# Side-chain replacements in a minibinder against a YdeI/OmpD-associated protein

The starting design is a 91-residue helical minibinder whose third and fourth helices lie against a mostly helical patch of its target, a Bacteroidota protein of the bacteriocin-protection, YdeI or OmpD-associated family.

Target sequence: MEGYFKDKQIVRQLEKSKGGYFFLIINSETVEQLTRKKQTRLICRLDGKISFQCGLNHYGDGNFFIIISSKNMKAINKNDGDLIYFEISEDPNPLGAEIPETVQILLEQDAVLKEKFDLLTDGKKRSILFQVNKIKDIDKQVIKTIGLINNPNMGRPKKL

Starting design: GEAAARAFVNGVDEDAPFDDALQRRFQRVIYGLARLAQESPAARRAARELLNRAFASLTRMKRKTGSEKAKRQIYEVKKLILFVLIRLLLQ

This is the structural model for those sequences.
């Protein structure tokens, strides 16, 4: 009962005009039982086979939804209209174990940079980690990490 | 010099056990690359390239080893690489 829920649901796909994502509805009653309510980060497991980190999105009727990637849908061999069994639990590590080692080392070595990073929202932290994780060369990872932490506005062009 | 550092970085046996001797060899090469980088813009670019390759090799060796001591030693070398790279990037 500690932030753990399981259910089954017919999976639907959002209209293309709304992004065309696959999604599962999480009712408001379930969300109210979570530690951070709608801000709670989750781990979702599908059909007992795969797990992924996710967040809650407002559905517009007081309920919420989680997004399932096309990759994960393919991994469980499911599509729009199929029945999915799912489990959700609160994510004990909402940033994930996927912090690039370069970022980890930078934050360990630079207390000022660490403080700036820690003041960012979880969404901004994840965006930074996602962008850095796409870069192969570690010297370029360093540049991107410092730049994004010092200029965290994700809606504007990045400076080099 | 640069030729010796390049020969080491390009020739490291990534399947060999990571031990104290290998850690010291990496550290010596990394300090040498830090000094090399001060000689010219071309030497600096070469040092950055070799530091990137060394970091990639260490990552592959970390994935292959089951030794927790070796993993900690590799992490220490990676920290030294980043310390040097940060200084080069901020110059």

All structures and binding outcomes described here are computed, not measured.

Binder residues Phe55, Leu82, Leu85, Ile86 and Leu89 cover a largely hydrophobic target surface formed by Thr102, Ile105, Leu106, Ile138, Val142 and Ile143. Polar binder residues meet the neighbouring acids: Arg48 and Asn52 engage Asp139, Lys62 and Lys78 pair with Glu101, and Tyr75 reaches Glu108. Throughout, residues numbered above 100 belong to the target and the rest to the binder. Each mutant is made from and compared with the template, meaning the best design so far.

1. The N52E mutant is a far poorer predicted binder. In the template, Asn52 on helix 3 rests against Asp137 and hydrogen-bonds to Asp139 and to the backbone of Ile138 and Asp139. The mutant cannot be placed reliably on the target, so its contacts are unknown. A longer, negatively charged side chain with no amide to donate hydrogen bonds probably suits this acidic spot badly.

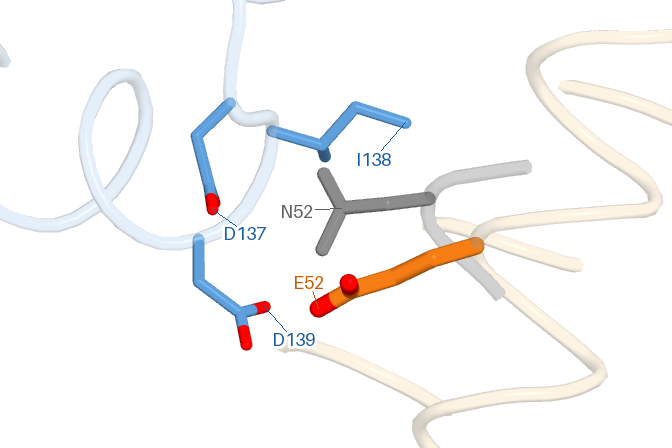
N52E beside target Asp137, Ile138 and Asp139, with the old side chain in gray, the new one in orange and target residues in blue. Dashes in these pictures mark polar contacts in a single prediction; only those that persist from model to model count as bonds in the text.

2. With F55T, predicted binding is reduced. Threonine at this helix 3 position still touches Ile138, as phenylalanine does, and binder Leu82 now reaches that residue too. The small, partly polar side chain presumably covers the hydrophobic isoleucine less fully than an aromatic ring.

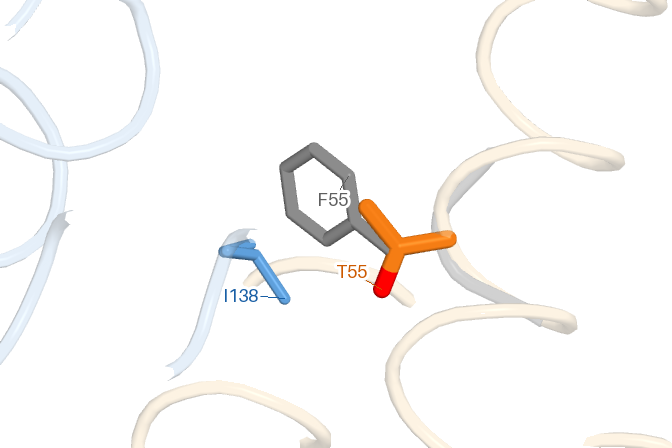
F55T and target Ile138, with the old binder laid onto the new pose.

3. The F55I mutant is predicted to bind far more weakly. Ile55 keeps the contact with Ile138, but Leu85 loses its own, and Asn52 no longer bonds to the backbone of Ile138 and Asp139. Hydrophobicity alone seems insufficient here, and the ring's shape may help seat the neighbouring residues.

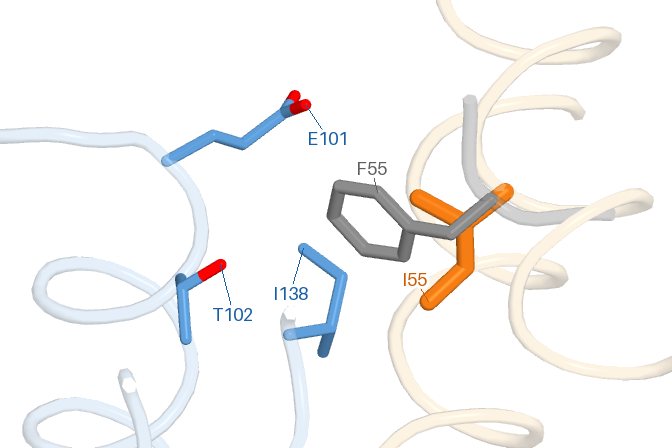
F55I with target Glu101, Thr102 and Ile138.

4. L89Y gives a poorer predicted binder. Leu89 on helix 4 lies against Asp139, Val142 and Ile143. Tyrosine keeps Ile143 and hydrogen-bonds to Asp139, but it gives up Val142, while Asn52 loses its bond to the Asp139 backbone. The new polar contact apparently does not make up for leucine's fit.

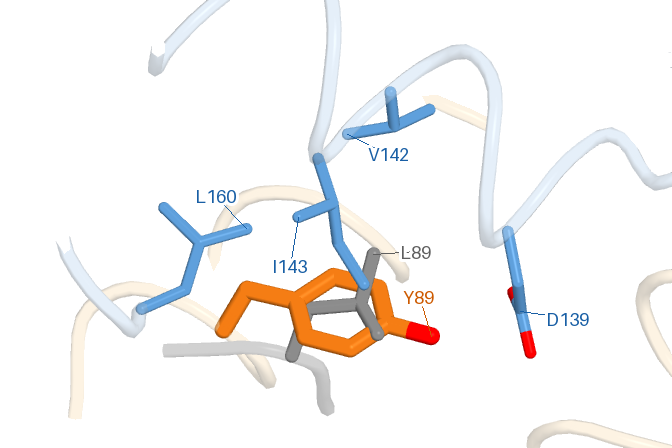
L89Y among target Asp139, Val142, Ile143 and Leu160.

5. F55V greatly reduces predicted binding. Valine still meets Ile138, but the contact between Leu85 and Ile138 disappears, as it does with isoleucine. This again suggests that a smaller, β-branched side chain cannot stand in for the ring.

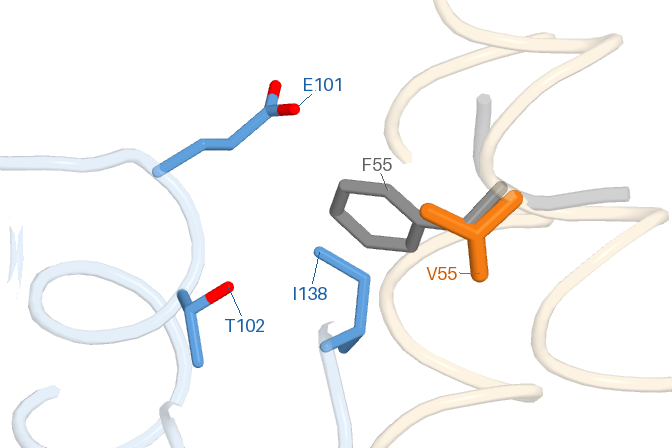
F55V near target Glu101, Thr102 and Ile138.

6. G1S leaves predicted binding essentially unchanged. Neither glycine nor serine makes a lasting target contact from the binder's N-terminal loop, and the replacement is not kept.

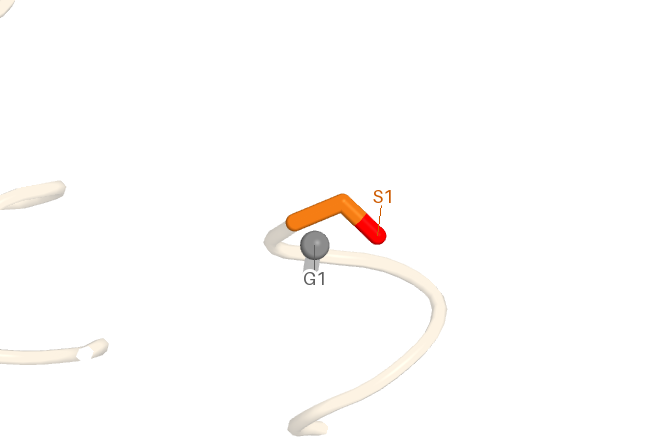
G1S, with no target residue near enough to be drawn.

7. The K78N mutant is predicted to bind worse. Lys78 on helix 4 lies along Glu101 and forms a salt bridge with it, whereas asparagine offers only a hydrogen bond. Phe55 gains contacts with Glu101 and Ile105, and Asn52 with Ile138, but the Tyr75–Gln104 and Lys79–Gln109 hydrogen bonds and the Leu85–Asp139 contact are lost. Removing the positive charge beside an acid is a likely cause of the decline.

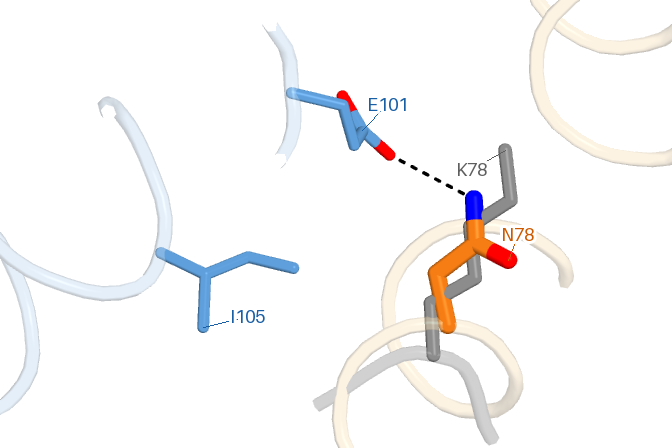
K78N with target Glu101 and Ile105.

8. F55P makes a much poorer predicted binder. Proline still touches Ile138, and Asn52 gains a hydrogen bond to Asp137, but Leu85 parts from Ile138 and Asp139. Besides lacking the aromatic surface, proline may distort helix 3.

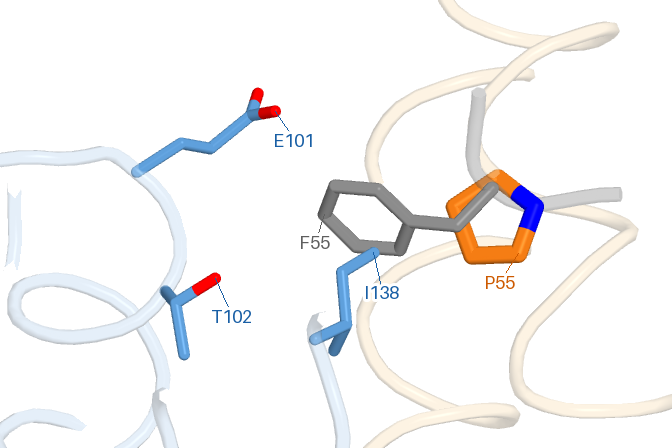
F55P alongside target Glu101, Thr102 and Ile138.

9. With L89N, the design is predicted to bind more weakly. Asparagine retains leucine's contact with Ile143 but not those with Asp139 and Val142, and the backbone hydrogen bond from Lys79 to Gln109 is lost. Taken with L89Y, this points to a preference for a medium-sized aliphatic side chain that reaches Val142.

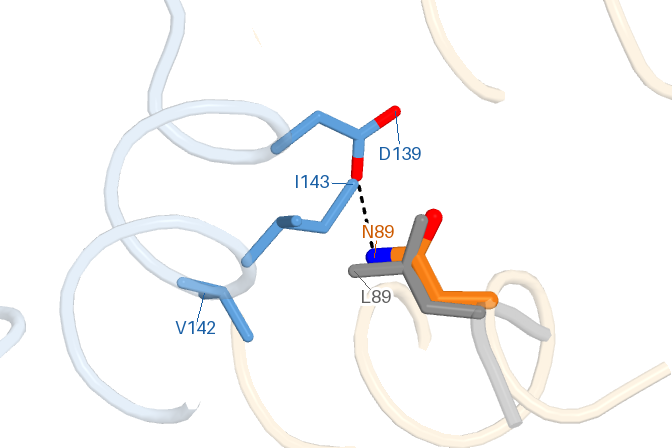
L89N facing target Asp139, Val142 and Ile143.

10. With L90Y, the design is predicted to bind more tightly. Leu90, near the end of helix 4, has no lasting contact with the target, whereas tyrosine rests on Ile146. The longer aromatic side chain probably extends the buried hydrophobic surface. This mutant becomes the template.

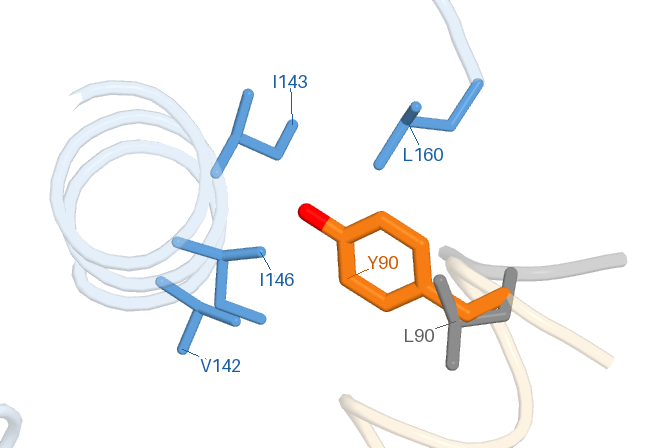
L90Y with target Val142, Ile143, Ile146 and Leu160.

11. The K78I mutant is predicted to bind far worse. Isoleucine contacts Ile105 instead of Glu101, so the salt bridge is gone, and Leu85 loses touch with Asp139. Unlike asparagine, isoleucine cannot even hydrogen-bond to the acid, which may explain the heavier penalty.

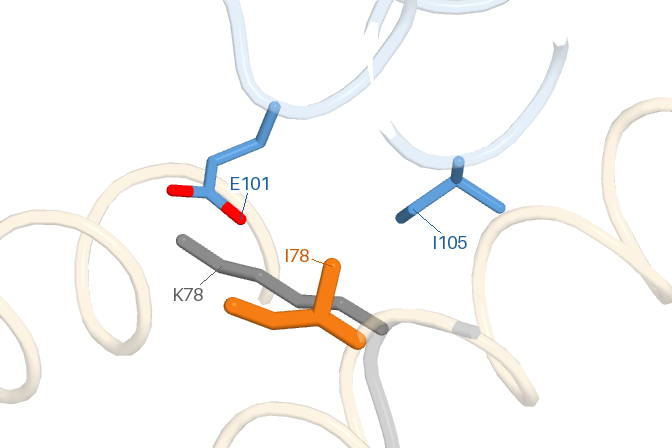
K78I beside target Glu101 and Ile105.

12. Y75N reduces predicted binding. In the template, Tyr75 on helix 4 lies across Gln104, Ile105 and Glu108 and hydrogen-bonds to Gln104 and Glu108. Asparagine only grazes Glu101, and seems too short to supply either the packing or those bonds.

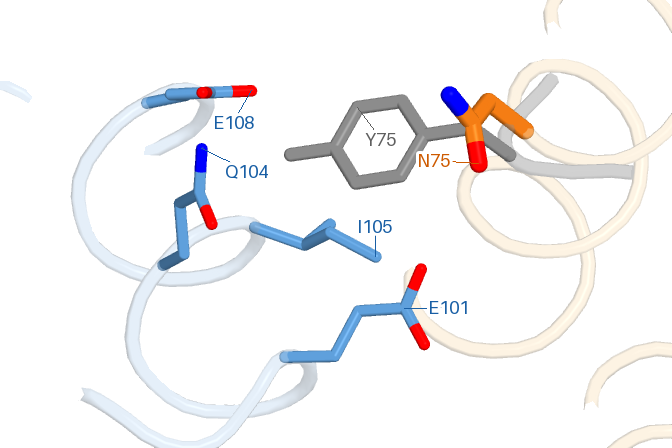
Y75N with target Glu101, Gln104, Ile105 and Glu108.

13. L82I gives a better predicted binder. Leu82, in the middle of helix 4, contacts Thr102 and Ile105, while isoleucine contacts Ile105 and Leu106. Elsewhere, Leu89 no longer touches Asp139. Exchanging a partly polar partner for a fully hydrophobic one plausibly improves the fit. This mutant, which also carries Tyr90, becomes the template.

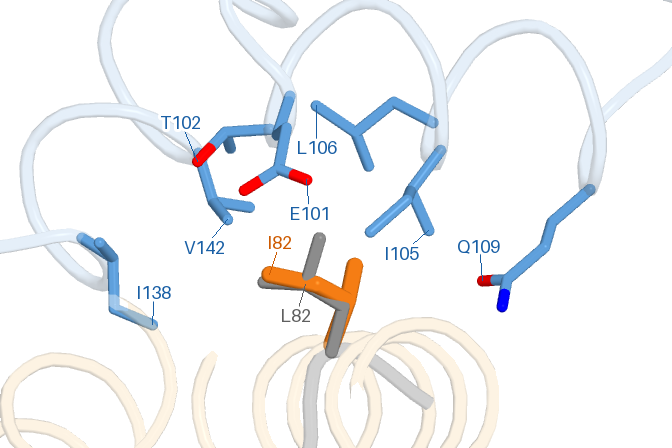
L82I among target Glu101, Thr102, Ile105, Leu106, Gln109, Ile138 and Val142.

14. After F83R, predicted binding is about the same. Phe83 on helix 4 only brushes Gln109, and arginine makes fuller contact with it. That contact at the polar edge of the site appears to add little, and the template keeps phenylalanine.

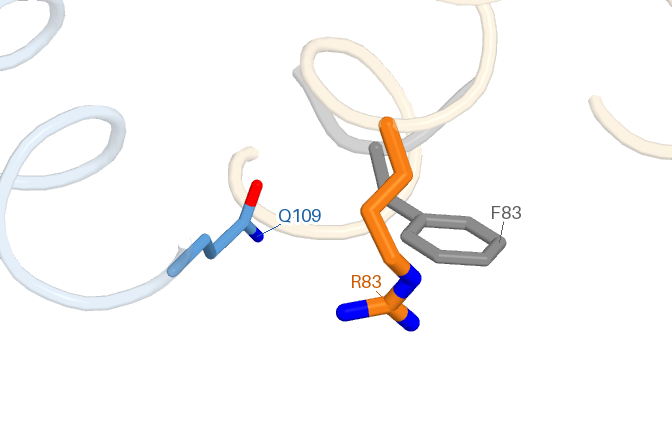
F83R next to target Gln109.

15. The L85E mutant is predicted to bind much more weakly. Leu85 on helix 4 sits against Ile138 and Asp139. Glutamate loses Ile138 and brings its negative charge close to Asp139, which also ceases to pack against Asn52. Charge repulsion and lost hydrophobic cover probably both contribute.

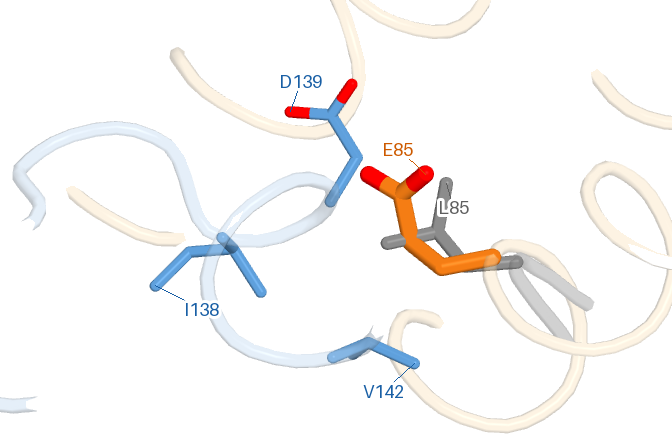
L85E with target Ile138, Asp139 and Val142.

The best design of the series carries L82I and L90Y. It is a far better predicted binder than the starting design, and its interface is modelled with confidence.

Final design: GEAAARAFVNGVDEDAPFDDALQRRFQRVIYGLARLAQESPAARRAARELLNRAFASLTRMKRKTGSEKAKRQIYEVKKLIIFVLIRLLYQ

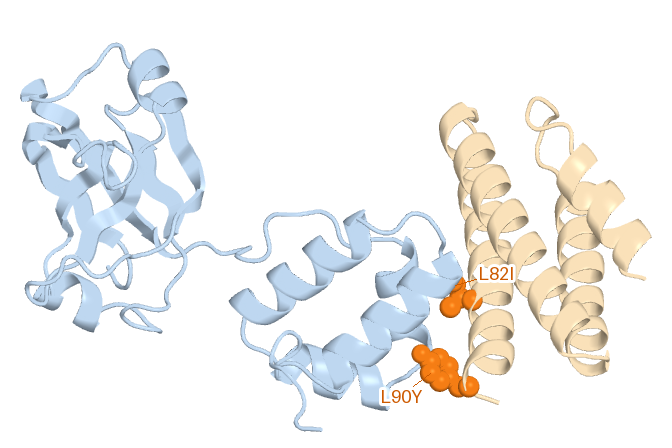
The final complex, with the target in pale blue, the binder in pale orange and the L82I and L90Y side chains as orange spheres.

For this target, the predictions favor a binder that lays well-fitted hydrophobic side chains across Ile105, Leu106, Ile138, Val142, Ile143 and Ile146. On helix 4, that means isoleucine at 82, leucine at 85 and 89, and tyrosine at 90 to reach Ile146. On helix 3, position 55 does best with phenylalanine, even though smaller residues also touch Ile138.

Around this core, the predictions favor partners for the target's acids: the Asn52 amide at Asp139 and the nearby backbone, the Lys78 positive charge at Glu101, and the Tyr75 ring and hydroxyl at Gln104 and Glu108. Arg48, Lys62, Lys79 and Ile86 also contact the target, but no mutant tests them. The predictions argue against acidic residues near Asp139, uncharged residues at 78, β-branched residues or proline at 55, a short side chain at 75, and polar or bulkier substitutes for Leu89.